# Mutating a minibinder against a mycothiol maleylpyruvate isomerase N-terminal domain protein

Target, a mycothiol maleylpyruvate isomerase N-terminal domain protein from Hyphomicrobiales: MSAKERPQDEREALAALQARQGKGARYDSPASPAAELLLARRGAAYFARKLNELDDIALDGGSSLNGVGRRLIVARVGYEARAMARIAEAAREGHGEESLGDPEQEPDDEILGTCLPAHALRYLFEHAQAHLNVEWRDLTDAAWDHTVVSLKGRRVTPRQTVRERAVTLWLSAVALGNGGRLSDIPGEIRPASISTNDQQS

Starting design, a minibinder of 73 residues: MDIMTEAEANQLKGEIDEDQQKKMAIEELKKQIKGVGNPIKYMEENGQEESEVYKEAKRYIEALKEKLKEKEA

Predicted starting complex, target first:
Amino acid sequence: MSAKERPQDEREALAALQARQGKGARYDSPASPAAELLLARRGAAYFARKLNELDDIALDGGSSLNGVGRRLIVARVGYEARAMARIAEAAREGHGEESLGDPEQEPDDEILGTCLPAHALRYLFEHAQAHLNVEWRDLTDAAWDHTVVSLKGRRVTPRQTVRERAVTLWLSAVALGNGGRLSDIPGEIRPASISTNDQQS
Amino acid sequence: MDIMTEAEANQLKGEIDEDQQKKMAIEELKKQIKGVGNPIKYMEENGQEESEVYKEAKRYIEALKEKLKEKEA
Repeated sequence: MSAKERPQDEREALAALQARQGKGARYDSPASPAAELLLARRGAAYFARKLNELDDIALDGGSSLNGVGRRLIVARVGYEARAMARIAEAAREGHGEESLGDPEQEPDDEILGTCLPAHALRYLFEHAQAHLNVEWRDLTDAAWDHTVVSLKGRRVTPRQTVRERAVTLWLSAVALGNGGRLSDIPGEIRPASISTNDQQS
Repeated sequence: MDIMTEAEANQLKGEIDEDQQKKMAIEELKKQIKGVGNPIKYMEENGQEESEVYKEAKRYIEALKEKLKEKEA
């Protein structure tokens, strides 16, 4: 007569399955790219800080990228997070061999995003980044390496998106042009082509 | 990596000369003006001129056009 822990184990397994879809408070899976996640999460905080330093009038202004306004940078960063969250969700659900997008579905329009009221644009980033972080935390070990076909037709895993997101966040924070420096970017992210050149400042 | 082009990354590093930066800015501004202009036309054709999105788009496209004039002068 083994004390049959199966009914309790089955309830825990069911609860774990249900919590997997909504459980944002647990730690990342053991297979997660912990070092890159830290770089991305630090980058999100850095970008948020630089964005928060800009009032709405300053947000209407230009960036360090000539011809690219600060509003466009925020829209780009926000919509990237939404796209990456969809990739993570698809990998978690096992839909990686199918296109994320219906052929008739249109991707987010970054330029149209620049027309949002300032508070909505700030919310776009904050909400999309938070949602992406939850989707990453919900990934199982196997899902991290599950290949998804993105809306642009690119084959990508959630693991690959983490480093790409870190690069986006750190570079875009510098590009906002309100005091961020290339030398602030962690060395693990700065490829040789992005190295700082102090002689030109 | 797709969100910031190699050319934009090079611009942050100061590795693109002023003439190239100006050409890039003009091309980007023209792209943005077209991208905002299409939705503006749609909203005008559909009676949405009182919306906050329409008003923001109209304000923003005028700012973009002024920047383009400055670059092309």

The site has three parts. The binder's N-terminal loop and first helix lie against target Leu65, Arg76, Glu80, Thr168, Leu171 and Ala175. Its second helix crosses the target loop at Asn66, Gly67 and Val68 and runs on toward Leu112 and Cys115. Its third helix meets target Asp60, Arg71, Thr114 and Pro117.

All structures and binding effects here are computed, not measured. Every mutation is in the binder, and each mutant is built on and compared with the working design, the best one so far.

## 1. Gly35 to Tyr

Gly35, in the second helix, only grazes target Ile111. Against the target, the tyrosine mutant is predicted to perform worse than the starting design. It has no reliable bound structure, so the reason is a guess: there may be too little room beside Ile111 for an aromatic ring.

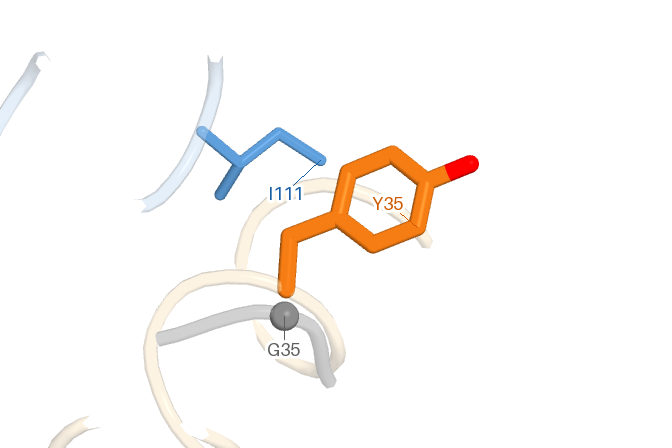
Gly35 to Tyr beside target Ile111, with the old side chain in gray, the new one in orange and target residues in blue. In every panel, a dashed line is a polar contact in that particular model; the text goes by what most predictions agree on, which may be fewer bonds.

## 2. Leu12 to His

Leu12, in the first helix, rests against target Leu65 and Ala175. Taken on its own, histidine appears to disfavor predicted binding, and leucine stays. The mutant cannot be placed with confidence. A polar imidazole is probably a poor partner for these aliphatic side chains.

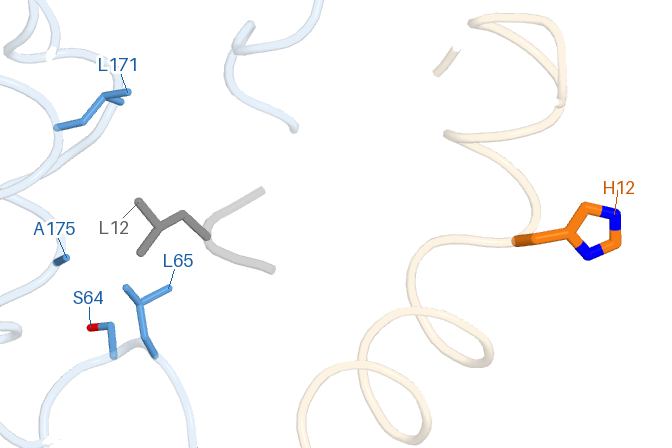
Leu12 to His among target Leu65, Leu171 and Ala175.

## 3. Glu28 to Leu

Glu28, in the second helix, lies against target Val68. For the leucine mutant, predicted affinity rises sharply, and it becomes the working design.

Leu28 keeps the Val68 contact, and farther away binder Glu52 gains a hydrogen bond to target His119. Valine offers a carboxylate nothing in return for lost water, so covering it with a hydrocarbon side chain is likely more favorable.

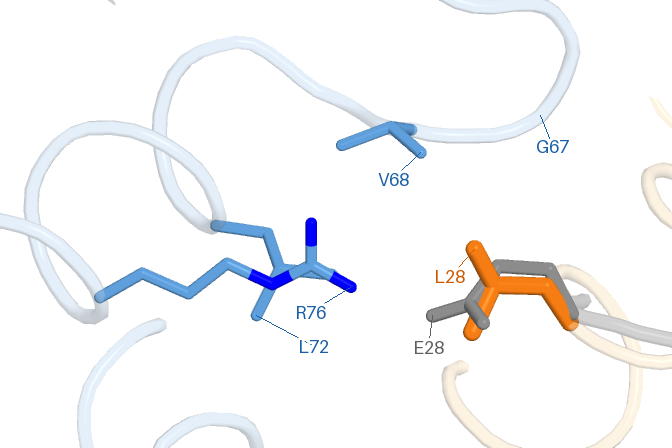
Glu28 to Leu with target Gly67, Val68, Leu72 and Arg76.

## 4. Tyr60 to Trp

Tyr60, in the third helix, contacts target Asp60, Arg71 and Thr114. The tryptophan mutant is predicted to perform far worse than the working design and is set aside. No dependable pose emerges. The larger indole may be hard to seat among its present neighbors.

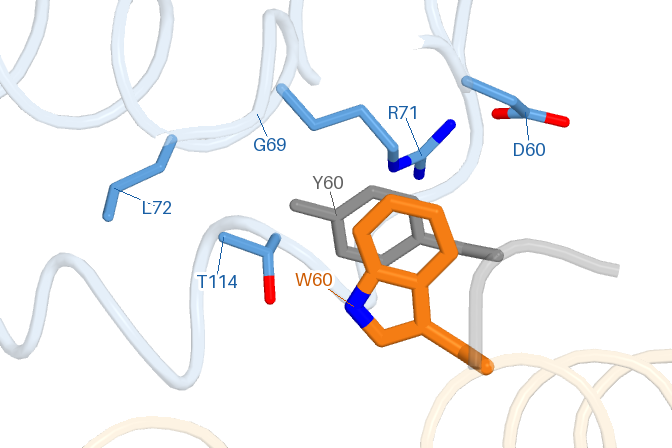
Tyr60 to Trp with target Asp60, Gly69, Arg71 and Thr114.

## 5. Leu12 to Phe, Val36 to Met and Lys71 to Gly

Leu12 now touches target Leu65, Leu171 and Ala175. Val36, in the second helix, meets target Cys115, and Lys71, in the third, hydrogen-bonds to target Asn66. Taken together, the mutations appear to strongly disfavor modelled binding, and none is kept.

The bound arrangement is uncertain. Crowding by phenylalanine or methionine, or fraying of the helix by glycine, could each contribute.

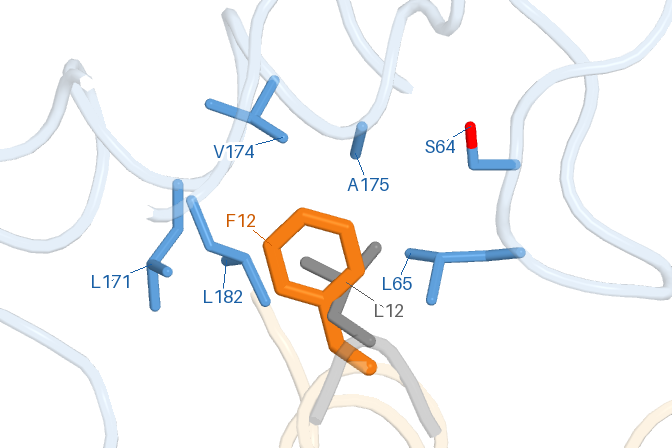
Leu12 to Phe among target Leu65, Leu171, Ala175 and Leu182.

## 6. Ile3 to Asn, Lys31 to Arg and Gln32 to Ser

Ile3, in the N-terminal loop, nestles against target Arg76, Val77, Glu80 and Thr168. In the second helix, Lys31 and Gln32 touch target Ile111, and Gln32 also contacts target Leu72 and hydrogen-bonds to the Gly67 backbone. For this mutant, computed affinity falls steeply.

No convincing complex results. Serine is probably too short for the backbone bond, and asparagine would weaken nonpolar packing, but the effects cannot be separated.

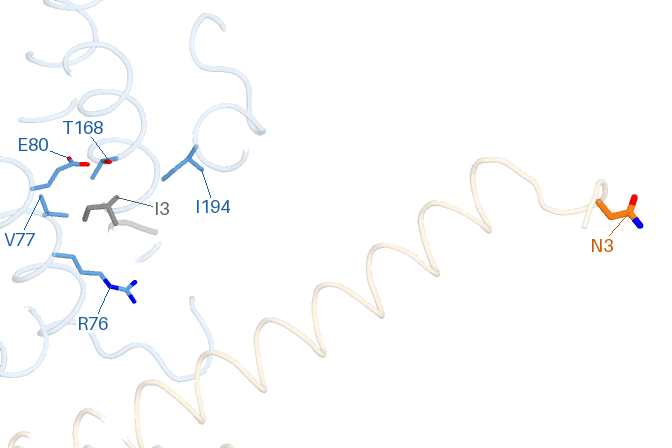
Ile3 to Asn with target Arg76, Val77, Glu80 and Thr168.

## 7. Met4 to Ser

Met4, in the N-terminal loop, leans on target Leu171. The serine mutant is predicted to perform far worse than the working design, and its position on the target is unresolved. A small hydroxyl side chain presumably cannot cover the hydrophobic surface that methionine reaches.

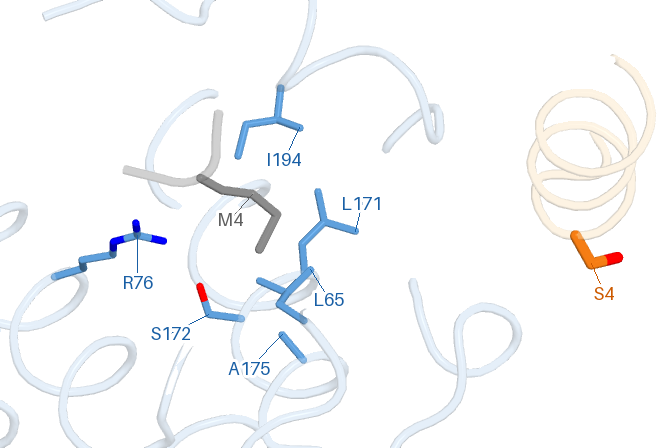
Met4 to Ser near target Leu65, Leu171 and Ala175.

## 8. Glu56 to Gln

Glu56, in the third helix, forms a salt bridge with target Arg71, touches Pro117 and hydrogen-bonds to the Ala118 backbone. Taken on its own, glutamine appears to disfavor predicted binding, so the working design stands.

Gln56 only brushes target Arg71, Leu116 and Pro117. Binder Leu28 loses target Val68 and binder Glu52 loses target Pro117 and His119, although binder Lys13 picks up target Leu182. In this background, removing the charge seems to loosen the third helix and shift the binder.

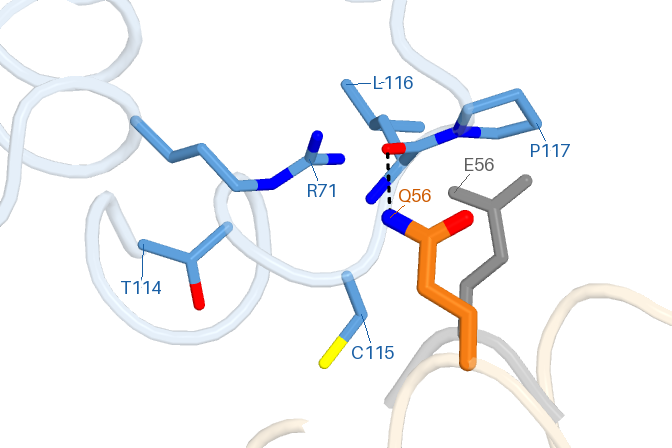
Glu56 to Gln with target Arg71, Leu116 and Pro117.

## 9. Gln32 to Glu

Gln32 lies against target Leu72 and Ile111 and hydrogen-bonds to the Gly67 backbone. For the glutamate mutant, predicted affinity drops far below that of the working design.

There is no trustworthy structure to inspect. Glutamate has nearly the same shape as glutamine, which suggests that the cost comes from losing a hydrogen-bond donor or from placing a charge beside nonpolar residues.

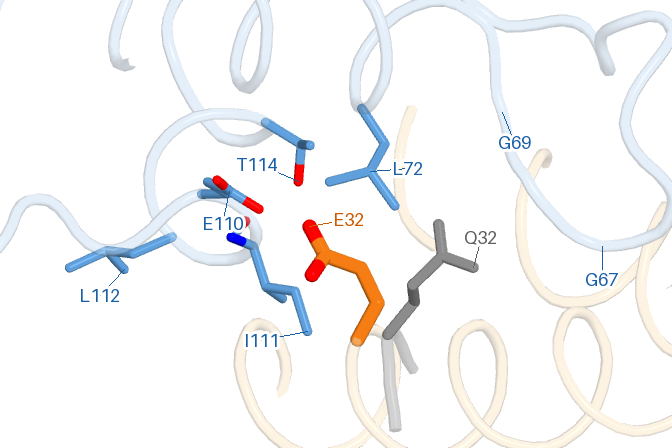
Gln32 to Glu with target Gly67, Leu72 and Ile111.

## 10. Gln11 to Ile

Gln11, in the first helix, touches target Leu65 and Asn66 and hydrogen-bonds to the Asn66 backbone. The isoleucine mutant is expected to perform much worse than the working design, and it finds no well-defined placement. Its side chain cannot make that hydrogen bond, which may be an important tie to the target loop.

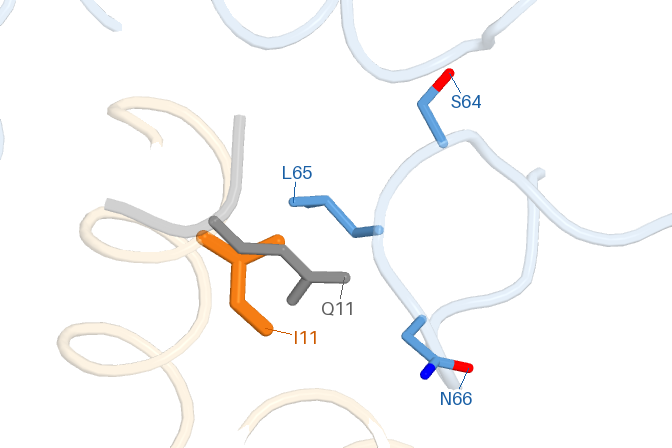
Gln11 to Ile beside target Ser64, Leu65 and Asn66.

## 11. Glu8 to Asp

Glu8, in the first helix, lies along target Leu65 and forms a salt bridge with target Arg76. By itself, aspartate appears to strongly disfavor computed binding, and the pose becomes uncertain. The charge is unchanged, so reach is the likely issue: a shorter side chain could compromise both contacts.

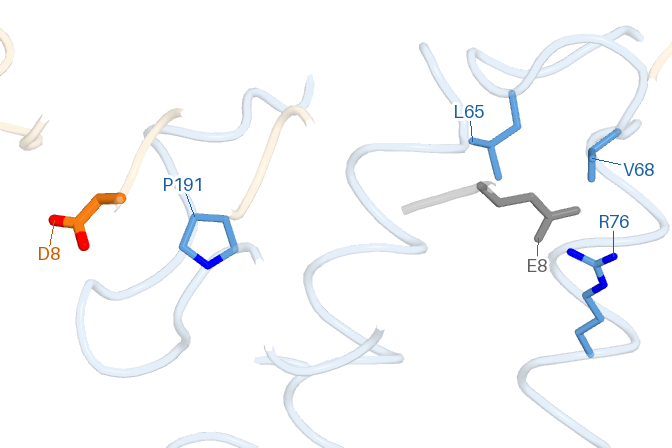
Glu8 to Asp with target Leu65, Val68 and Arg76.

## 12. Glu56 to Gln, Tyr60 to Trp and Lys67 to Arg

All three sit in the third helix. Glu56 pairs with target Arg71 and contacts Pro117 and Ala118, Tyr60 lies against target Asp60, Arg71 and Thr114, and Lys67 has no consistent partner. For this mutant, predicted affinity rises, and all three mutations enter the working design.

Gln56 hydrogen-bonds to target Arg71 and touches Cys115. Trp60 keeps the tyrosine's partners and adds a hydrogen bond to target Thr114, while Arg67 bonds to the backbone of target Asp60.

Gln56 and Trp60 each lower predicted binding alone, so their effects depend on context. Arg67 may hold the helix where both fit, or the two may accommodate each other. No mutant distinguishes these explanations.

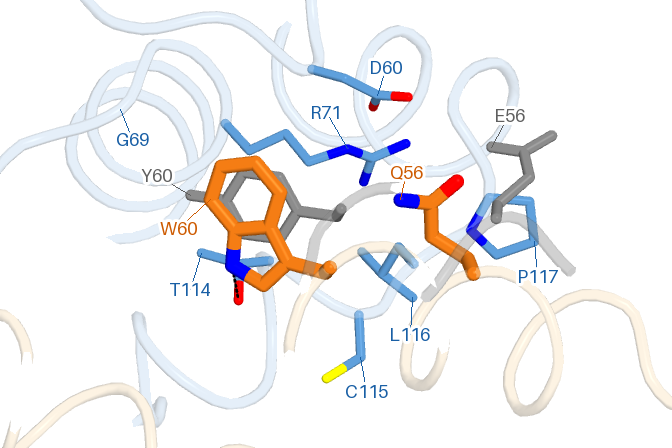
Glu56 to Gln and Tyr60 to Trp with target Asp60, Arg71, Thr114 and Cys115.

## 13. Ile3 to Asn, Gln11 to Ile and Gln56 to Glu

Ile3 contacts target Arg76, Glu80 and Thr168, Gln11 bonds to the backbone of target Asn66, and Gln56 bonds to target Arg71. The mutant is predicted to perform far worse than the new working design and yields no reliable complex. Isoleucine at position 11, damaging alone in the earlier background, may be enough to explain this, but the other two could contribute.

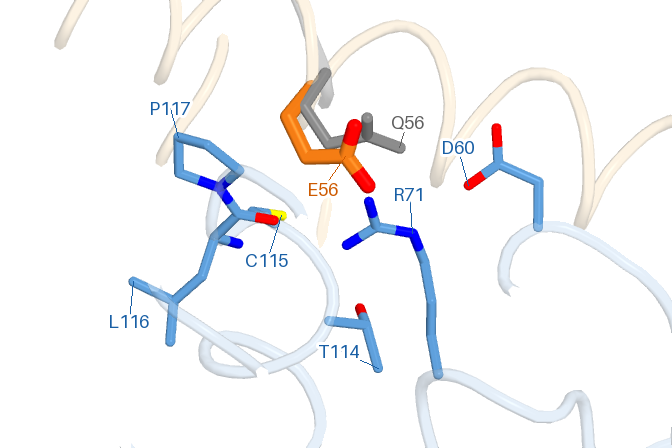
Gln56 to Glu with target Asp60, Arg71, Cys115 and Pro117.

## 14. Met4 to Tyr, Glu8 to Lys and Gln56 to Phe

Met4 now touches target Leu65 and Leu171, Glu8 pairs with target Arg76, and Gln56 meets target Arg71 and Cys115. Together, the mutations appear to disfavor modelled binding heavily.

The binding mode is unresolved. Lysine would put a positive charge beside Arg76, phenylalanine cannot keep the hydrogen bond to Arg71, and tyrosine may fit less readily than flexible methionine. The share of each is unknown.

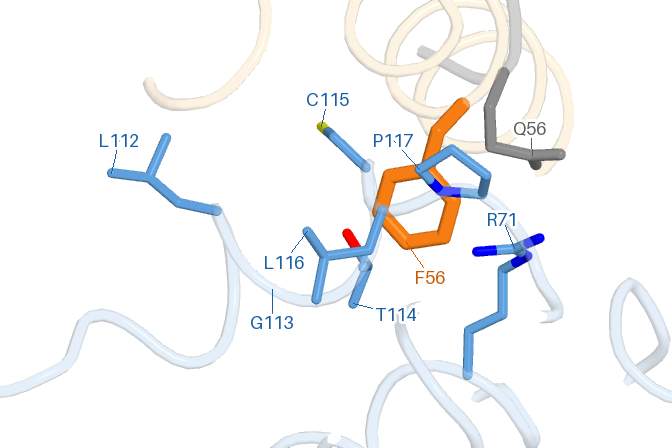
Gln56 to Phe with target Arg71, Thr114, Cys115 and Pro117.

## 15. Gln21 to Tyr

Gln21, in the second helix, makes only glancing contact with target Asn66. For the tyrosine mutant, expected affinity falls sharply, and no pose can be assigned with confidence. So slight a contact does not explain so large a loss.

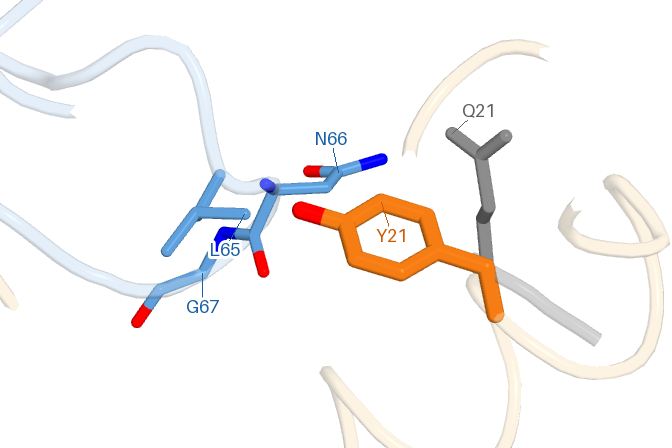
Gln21 to Tyr near target Leu65, Asn66 and Gly67.

## 16. Gln32 to Met

Gln32 still bonds to the backbone of target Gly67 and touches Leu72 and Ile111. The methionine mutant is predicted to perform far worse than the working design and lacks a dependable bound structure.

Methionine is uncharged and similar in length, so unwanted charge cannot be the only problem at this position. Like glutamate, it lacks a side-chain donor, which points to the Gly67 bond as the feature that matters.

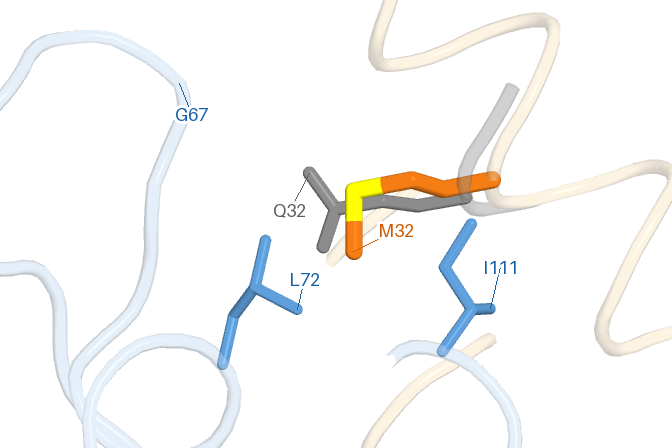
Gln32 to Met with target Gly67, Leu72 and Ile111.

## 17. Ile3 to Val, Leu28 to Ile and Leu29 to Phe

Ile3 sits against target Arg76, Glu80 and Thr168, while Leu28 and Leu29 cover target Val68 and Gly67, respectively. As a set, the mutations appear to strongly disfavor predicted binding, and none is carried forward.

Val3 keeps the same partners and adds a backbone hydrogen bond to target Arg76. Ile28 touches target Gly67 and Val68, and Phe29 stays on Gly67. Elsewhere, binder Gln56 loses its hydrogen bond to target Arg71. The new shapes may shift the binder, but these modest contact changes do not account for the size of the drop.

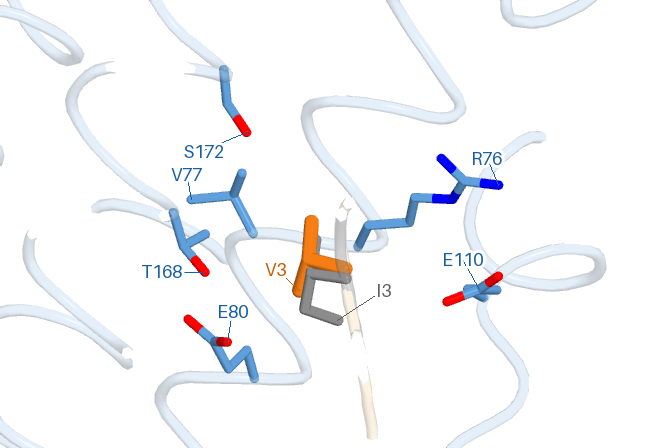
Ile3 to Val with target Arg76, Val77, Glu80 and Thr168.

## 18. Lys71 to Leu

Lys71, near the end of the third helix, hydrogen-bonds to target Asn66. For the leucine mutant, predicted affinity rises, and the mutation is kept.

Leu71 hardly reaches Asn66, but binder Leu12 regains contact with target Leu171 and binder Trp60 gains target Gly69. The lysine's bond seems dispensable. The benefit may be indirect, with helix-favoring leucine helping the binder to settle on the site.

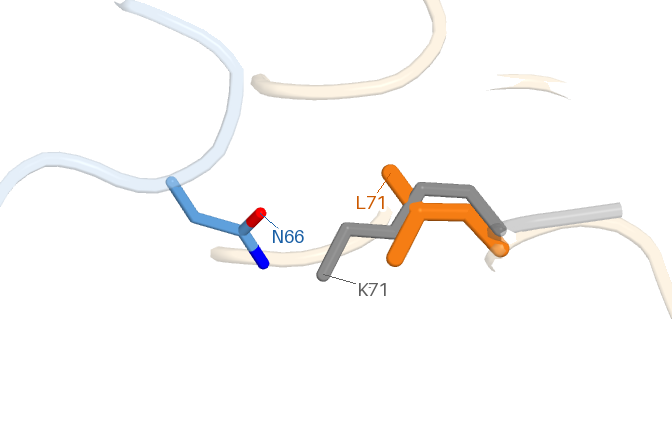
Lys71 to Leu beside target Asn66.

## What the target wants from a binder

The best design overall is the mutant from step 18: MDIMTEAEANQLKGEIDEDQQKKMAIELLKKQIKGVGNPIKYMEENGQEESEVYKQAKRWIEALKERLKELEA

It carries Glu28 to Leu, Glu56 to Gln, Tyr60 to Trp, Lys67 to Arg and Lys71 to Leu. It is predicted to bind far better than the starting design, and its interface is modelled with confidence.

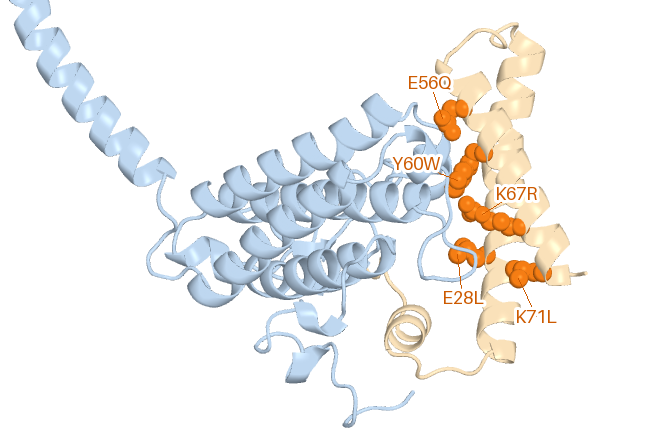
The final complex, with the target in pale blue, the binder in pale orange and side chains that differ from the start as orange spheres.

The predictions favor nonpolar, nonaromatic side chains at binder positions 4 and 12, over target Leu65, Leu171 and Ala175, and leucine at position 28, over target Val68. Binder Ile3 packs against target Arg76, Glu80 and Thr168, though it is never varied alone.

The favored polar contacts look exacting: glutamines at binder positions 11 and 32 to bond with the target backbone at Asn66 and Gly67, and glutamate at position 8 to reach target Arg76. In the third helix, Gln56, Trp60 and Arg67 are favored as a group, with leucine at position 71. In the final model, Gln56 hydrogen-bonds to target Asp60 while resting on Arg71, and Trp60 bonds to target Thr114.

The predictions argue against serine at binder position 4, histidine at 12, a shorter acid at 8, loss of the amide at 11 or 32, and tyrosine at 21 or 35. They also disfavor introducing Gln56 or Trp60 alone, so the positions facing target Asp60 and Arg71 are best chosen together.